Side-chain substitutions in a minibinder directed at a PqqD family protein

The starting design was a 65-residue minibinder with three helices and one strand, which lay along a strand of its target, a PqqD family protein from Methylocystis echinoides. All structures and binding outcomes described here came from computational prediction, and none was measured experimentally.

Target sequence: MQPDCKRVYKRVEGVEFNETHDGMLVYDETGEKVHFVNLTASAILELCDGETDVEDMTNIMQEAFDLPAPPVEEVNECVTVLLSQGLIRVCGQS

Starting binder sequence: SEEEKLKEIVLAIRKAFLNPKKNQVIIVEITIEELEIFLEIYEEEFPEYKDEFKEVIKKIRNKIQ

Structure prediction before any mutation:
């Protein structure tokens, strides 16, 4: 499944997101696996709030990190991994 | 071995701290047992974070009981 710039994503229910000094620790209800994500990935996860589409994410990330262009490849890569790991889901489909 | 795998994970996290690319994405998957070993190694490198990681492990183990 490839991210779409019109899609909106939301962190799945039953997954804990715990801030650390250098990113975030993410785990589901089973607790069998833990994901460490760095500061960049944690910011993308914060934007997976059910209201921000990928285009907005890239623009927000560009402004927040003072980048010369929206980080489309980085956001798409991050969202793709988060989807495959079951940490976020597509939001807004009927 | 699991210890060697976890040393590579610690090195990846160190790389994130020293990350020359501001927008680089790093996502590393480990088990709870591996996280405990990771914290021992990570504590030697970054002792100021040990309490935060131990608290997360405690929360996770309490939930899966």
């Amino acid at each position: 499944m490839q991210p779409d710039c019109k899609r909106v994503y939301k962190r799945v229910e039953g997954v804990e997101f715990n801030e650390t000094h250098d990113g975030m620790l993410v785990y589901d209800e089973t607790g069998e696996k833990v994901h460490f994500v760095n500061l960049t990935a944690s910011a993308i996860l914060e934007l997976c709030d059910g209201e921000t589409d990928v285009e907005d994410m890239t623009n927000i990330m560009q402004e927040a990190f003072d980048l010369p262009a929206p980080p489309v490849e980085e956001v798409n890569e991050c969202v793709t991994v988060l989807l495959s790991q079951g940490l976020i889901r597509v939001c807004g489909q009927s | 071995s699991e210890e060697e795998k976890l040393k590579e994970i610690v090195l990846a996290i160190r790389k994130a701290f020293l990350n020359p690319k501001k927008n680089q994405v790093i996502i590393v998957e480990i088990t709870i047992e591996e996280l405990e070993i990771f914290l021992e190694i990570y504590e030697e490198e970054f002792p100021e974070y040990k309490d935060e990681f131990k608290e997360v492990i405690k929360k996770i183990r309490n939930k899966i009981q």

Binder I26, V28 and I30 formed backbone hydrogen bonds with target N38, F36 and V34, respectively. The preceding binder loop lay against the target's helices near T40, F65 and E74, while the binder's third helix covered a surface around target H21, L25 and Y27. Each variant was built on the best design so far, called the reference, and compared with it. Substitutions always refer to the binder.

The first variant, I26→V/K59→T, was predicted to be neutral. In the binder strand, valine kept the hydrogen bonds and contact that isoleucine had made with target N38, as expected when the bonds use the binder's backbone. In the third helix, T59 rested against target Y27, which the lysine had only grazed. Neither substitution was kept.

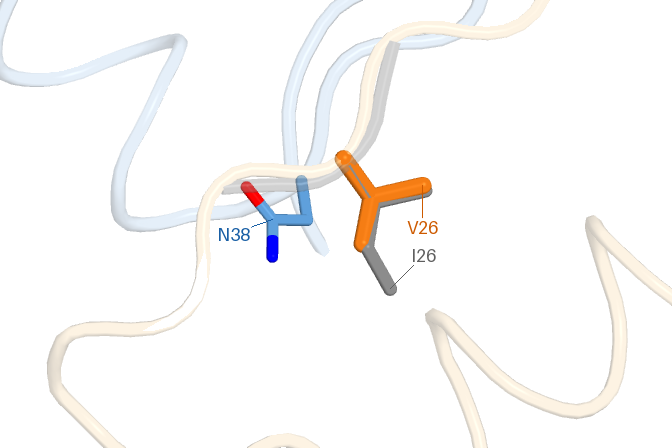
I26→V beside target N38, with the old side chain in gray, the new one in orange and the target in blue. These views use one predicted model apiece and draw its polar contacts as dashes; the text goes by what most predictions agree on, which may be fewer bonds.

I27→V/K63→L left predicted binding about the same and was set aside. The shorter strand residue still touched target V37 and V81 but no longer reached A41 or L82. In the third helix, leucine exchanged a salt bridge with target E16 for contact with target Y27. These changes may have been minor or may have offset one another.

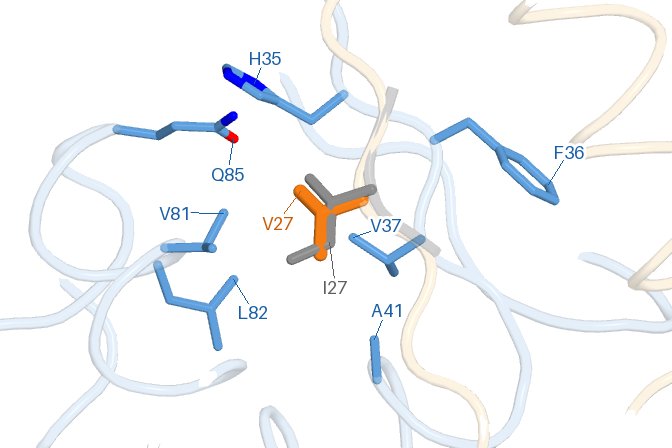
I27→V with target H35, F36, V37, A41, V81, L82 and Q85.

For Y49→H, the predicted effect was neutral. This binder loop position lay against target H21 with either ring, suggesting that a smaller polar aromatic could stand in for tyrosine. The starting design remained the reference.

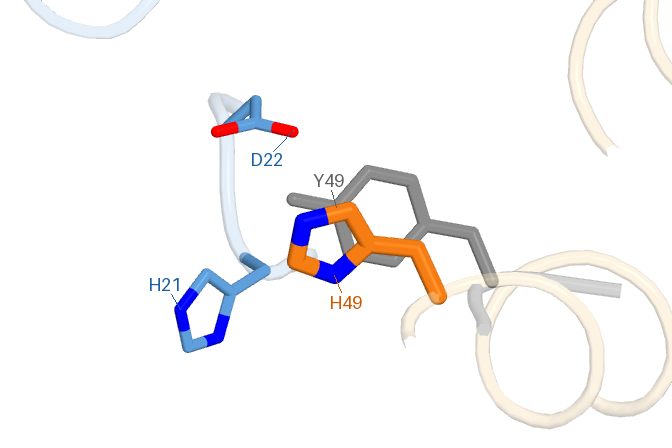
Y49→H near target H21 and D22.

N23→F was predicted to be strongly beneficial. In the loop before the binder strand, asparagine had touched target L67 and hydrogen-bonded to target E74. Phenylalanine gave up that bond but settled among target T40, M61, F65, L67, P71 and E74. Covering this largely nonpolar pocket with an aromatic ring probably outweighed the loss of a polar interaction that had to compete with water. This variant became the reference.

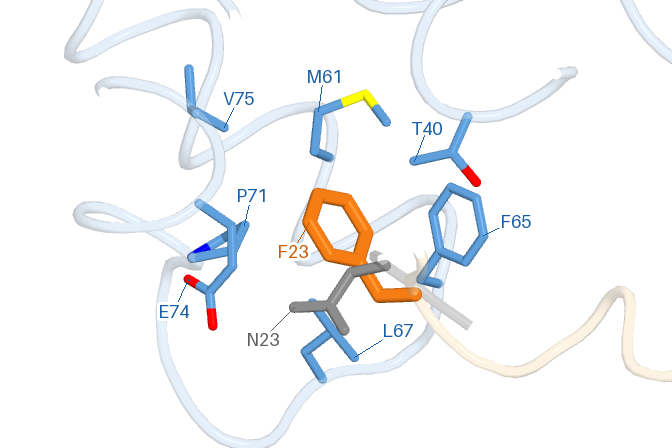
N23→F among target T40, M61, F65, L67, P71, E74 and V75.

By the model, I30→L/Y49→H was about as likely to bind as the new reference. At the end of the binder strand, leucine preserved the backbone bond to target V34 but lost the side-chain contact. Binder H49 stayed against target H21 and added a hydrogen bond to it. With no net benefit, the pair was dropped.

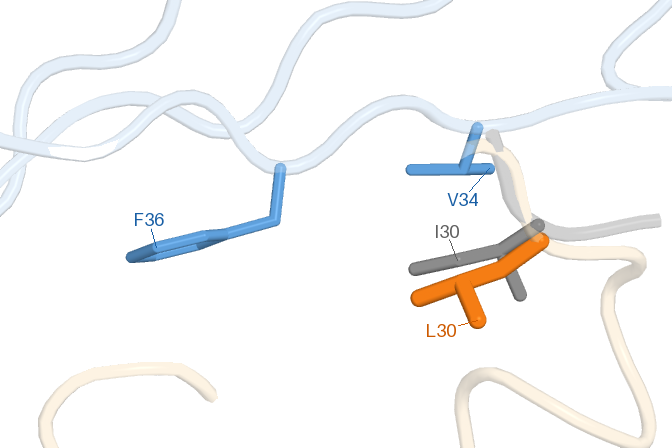
I30→L beside target V34 and F36.

I26→Y/Y42→N was a far poorer predicted binder and was discarded. Tyrosine at strand position 26 maintained the bonds to target N38 but lost contact with target F36. In the second helix, binder Y42 had lain against target H21 and D22 and hydrogen-bonded to D22, whereas asparagine made no lasting contact. Removing that ring was a plausible cause, although the two substitutions were not tested separately.

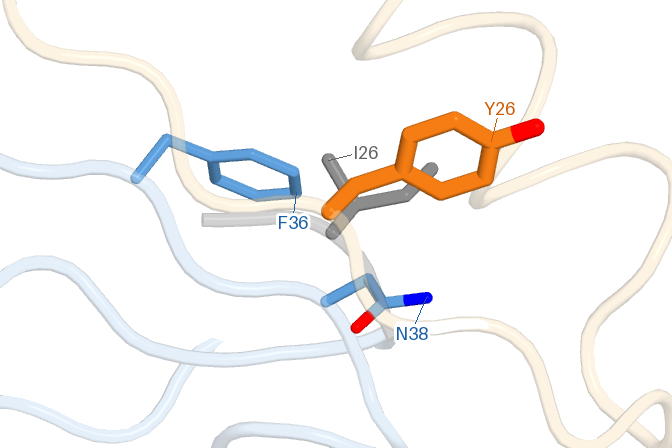
I26→Y beside target F36 and N38.

Q24→R made no appreciable difference to predicted binding and was not retained. This binder loop residue bonded to target N38 and T40 through its backbone both before and after, which probably explained why the side chain mattered little.

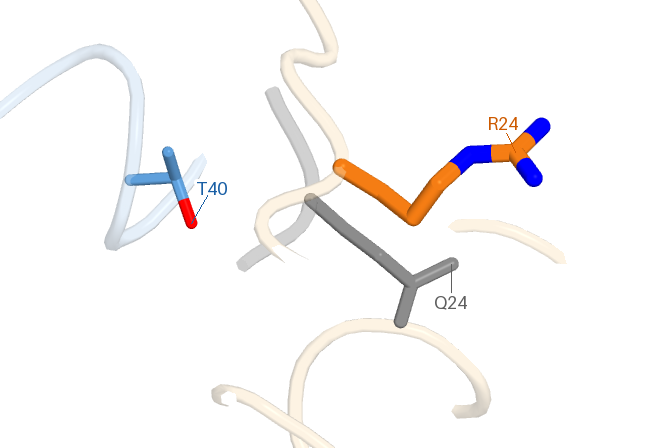
Q24→R next to target T40.

The predicted effect of F17→R/I30→F was neutral. In the first helix, binder F17 had touched target H21 and D22, and arginine replaced those contacts with a salt bridge to D22, perhaps an even trade. Binder F30, like leucine earlier, kept only the backbone bond to target V34. The reference was unchanged.

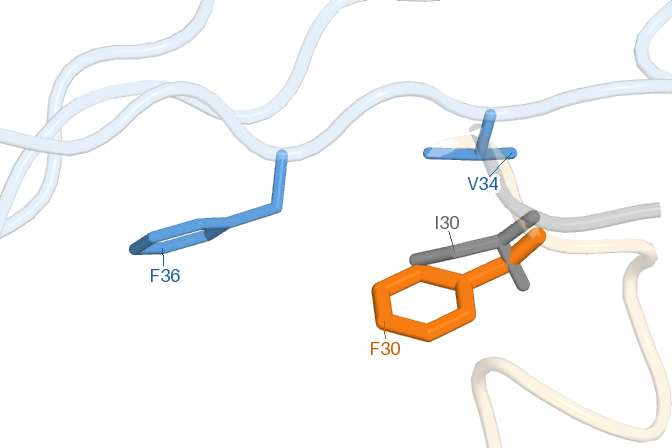
I30→F beside target V34 and F36.

I30→L/L35→F was more likely to bind, by the model. Binder L30 again held target V34 through the backbone alone. In the second helix, binder L35 had touched only target V34, while phenylalanine also reached target L25, and binder V28 and F38 gained contact with target F36. Since I30→L had appeared in a neutral variant, fuller coverage of this hydrophobic patch by the ring was the likelier explanation, though it was not isolated. Both substitutions entered the reference.

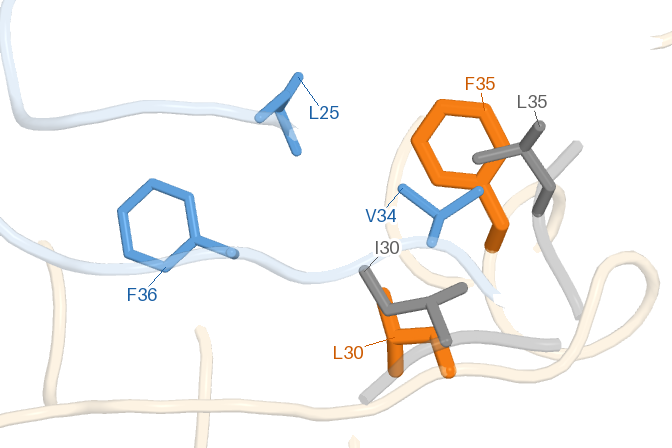
I30→L/L35→F with target L25, V34 and F36.

F38→N/Y49→F was predicted to be strongly deleterious and was rejected. In the second helix, binder F38 had rested on target F36, but asparagine found no steady partner. Binder F49 lay against target T20 and F36 instead of H21, and binder I27 lost target C78 and V81. Placing a small polar group at a hydrophobic contact may have unsettled the interface, but either substitution could have contributed.

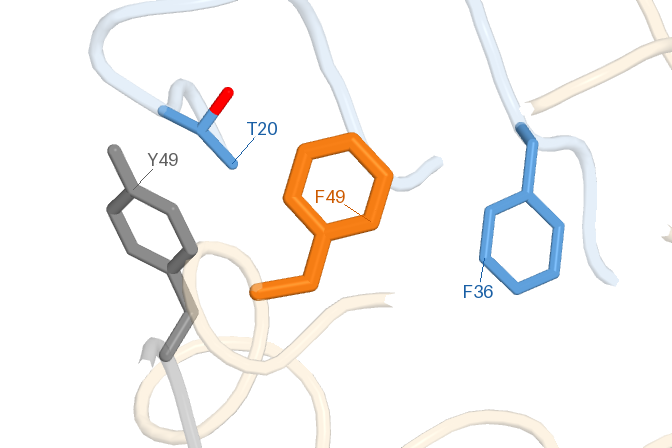
Y49→F near target T20 and F36, with the old binder superposed on the new pose.

P20→L gave a poorer predicted binder, so proline stayed. In its binder loop, proline had only brushed target F65, and leucine made similarly faint contact with target L39 and F65. The contacts did not explain the decline, though proline's rigidity may have helped shape the loop leading to binder F23.

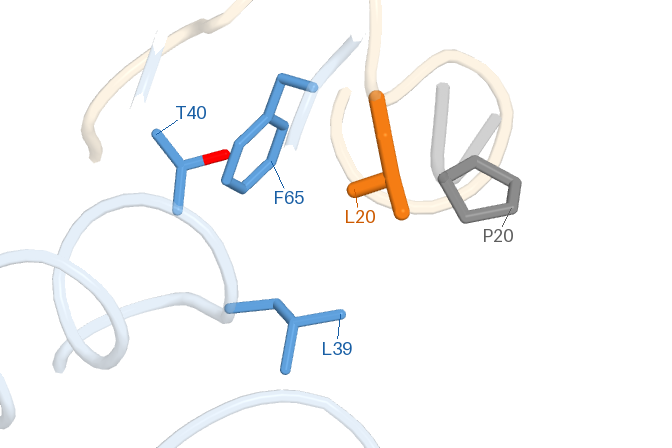
P20→L near target L39, T40 and F65.

For P20→A/F46→L, the predicted effect was strongly negative. Neither new loop residue made steady contact with the target, whereas binder P20 had grazed target F65 and binder F46 had lain against target H21. Binder Y42 also lost its hold on target H21 and D22. A looser loop, a disrupted aromatic cluster around target H21, or both could have been responsible, and the pair was abandoned.

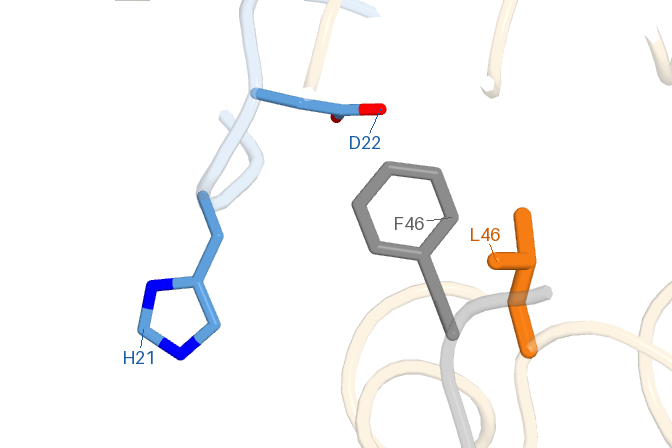
F46→L near target H21 and D22.

By the model, F35→I/Y49→F was much less likely to bind. Isoleucine in the second helix kept target V34 but fell short of target L25, and binder V28 lost target F36, undoing contacts gained earlier. Binder F49 still touched target H21. The result was consistent with a preference for a ring at position 35, but the loss of the tyrosine hydroxyl confounded that reading. Neither change was adopted.

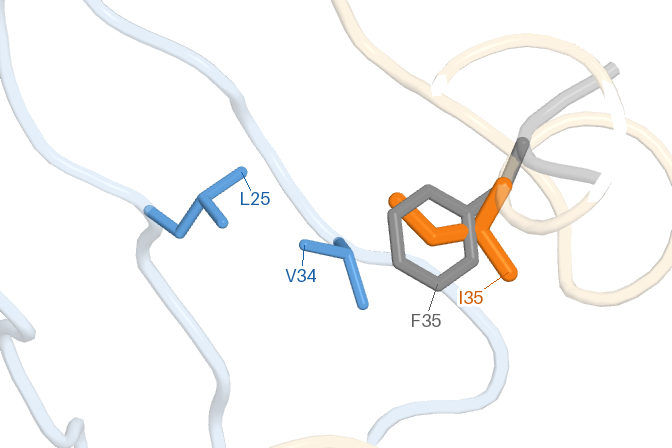
F35→I beside target L25 and V34.

F23→P/Q24→G had a large negative predicted effect and was not carried forward. Proline withdrew from the pocket lined by target M61, F65, L67 and P71, and only skimmed target N38 and T40. Binder G24 preserved the backbone bonds to those last two residues. The vacated pocket was the most evident loss, although proline and glycine could both have altered the loop's shape.

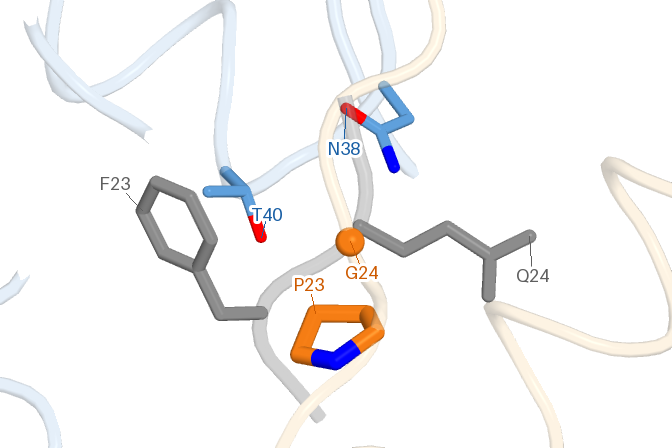
F23→P/Q24→G near target N38 and T40, with the old binder superposed on the new pose.

Q24→K/F53→L was predicted to be beneficial. Binder K24 made the same backbone bonds to target N38 and T40 as glutamine had. In the third helix, binder F53 had touched target T20 and L25, whereas leucine touched T20 and H21. Binder Y42 also gained a hydrogen bond to target T20 while losing one to H21. The smaller residue may have let this target loop sit more comfortably, but a contribution from lysine could not be excluded. This variant became the reference.

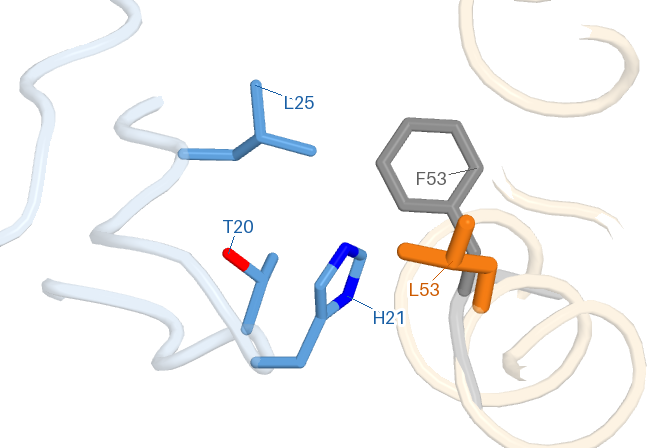
F53→L with target T20, H21 and L25.

Y49→F on its own was predicted to be deleterious, and tyrosine was retained. The binder loop residue still lay against target H21, but binder F17 and Y42 lost contact with that histidine, and Y42 lost its bond to target T20. Because histidine had been tolerated at position 49 in earlier backgrounds, a polar group on the ring may have helped organize this region.

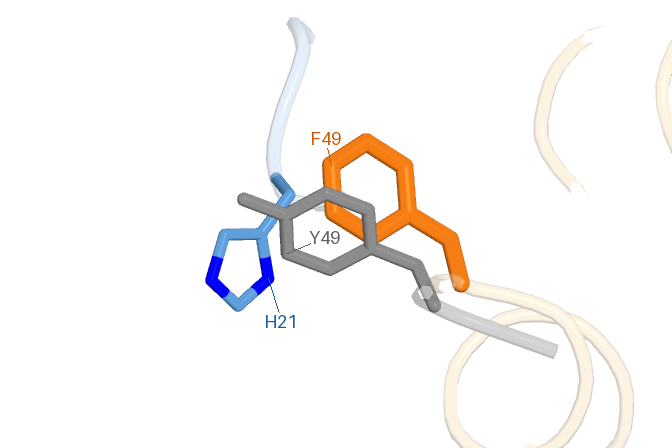
Y49→F next to target H21.

The best design overall carried N23→F/Q24→K/I30→L/L35→F/F53→L. It was a far better predicted binder than the starting design, and its interface was modelled with confidence.

Final binder sequence: SEEEKLKEIVLAIRKAFLNPKKFKVIIVELTIEEFEIFLEIYEEEFPEYKDELKEVIKKIRNKIQ

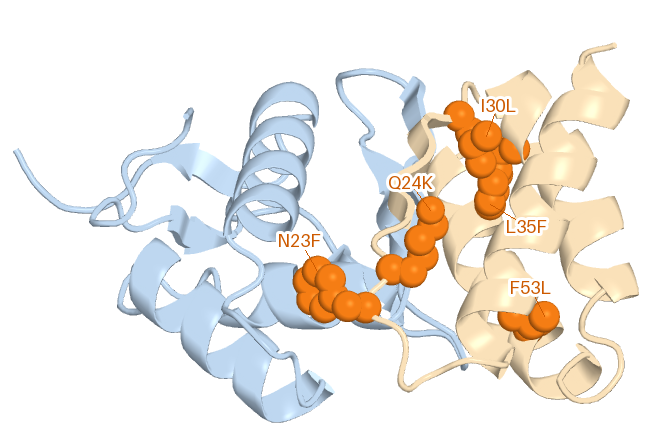
The final complex, with the target in pale blue, the binder in pale orange and the side chains that differ from the start as orange spheres.

Taken together, the predictions favored a binder strand paired with target V34, F36 and N38, flanked by hydrophobic and aromatic side chains. The clearest preference was for phenylalanine at binder position 23, in the pocket formed by target T40, M61, F65, L67, P71 and E74. Paired substitutions also pointed to phenylalanine at binder 35 and 38, over target L25, V34 and F36, and to leucine at binder 53, beside target T20 and H21. Around target H21 and D22, the favored arrangement was binder Y42 and F46 with a polar aromatic at 49.

Binder positions that bonded through the backbone were more permissive, with glutamine, arginine or lysine accepted at 24, isoleucine or valine at 26, and isoleucine, leucine or phenylalanine at 30. The predictions argued against replacing binder P20 or putting phenylalanine at binder 49. They also disfavored smaller, nonaromatic residues at binder 23, 35, 38, 42 and 46, although the losses at all but 23 were seen only alongside a second substitution.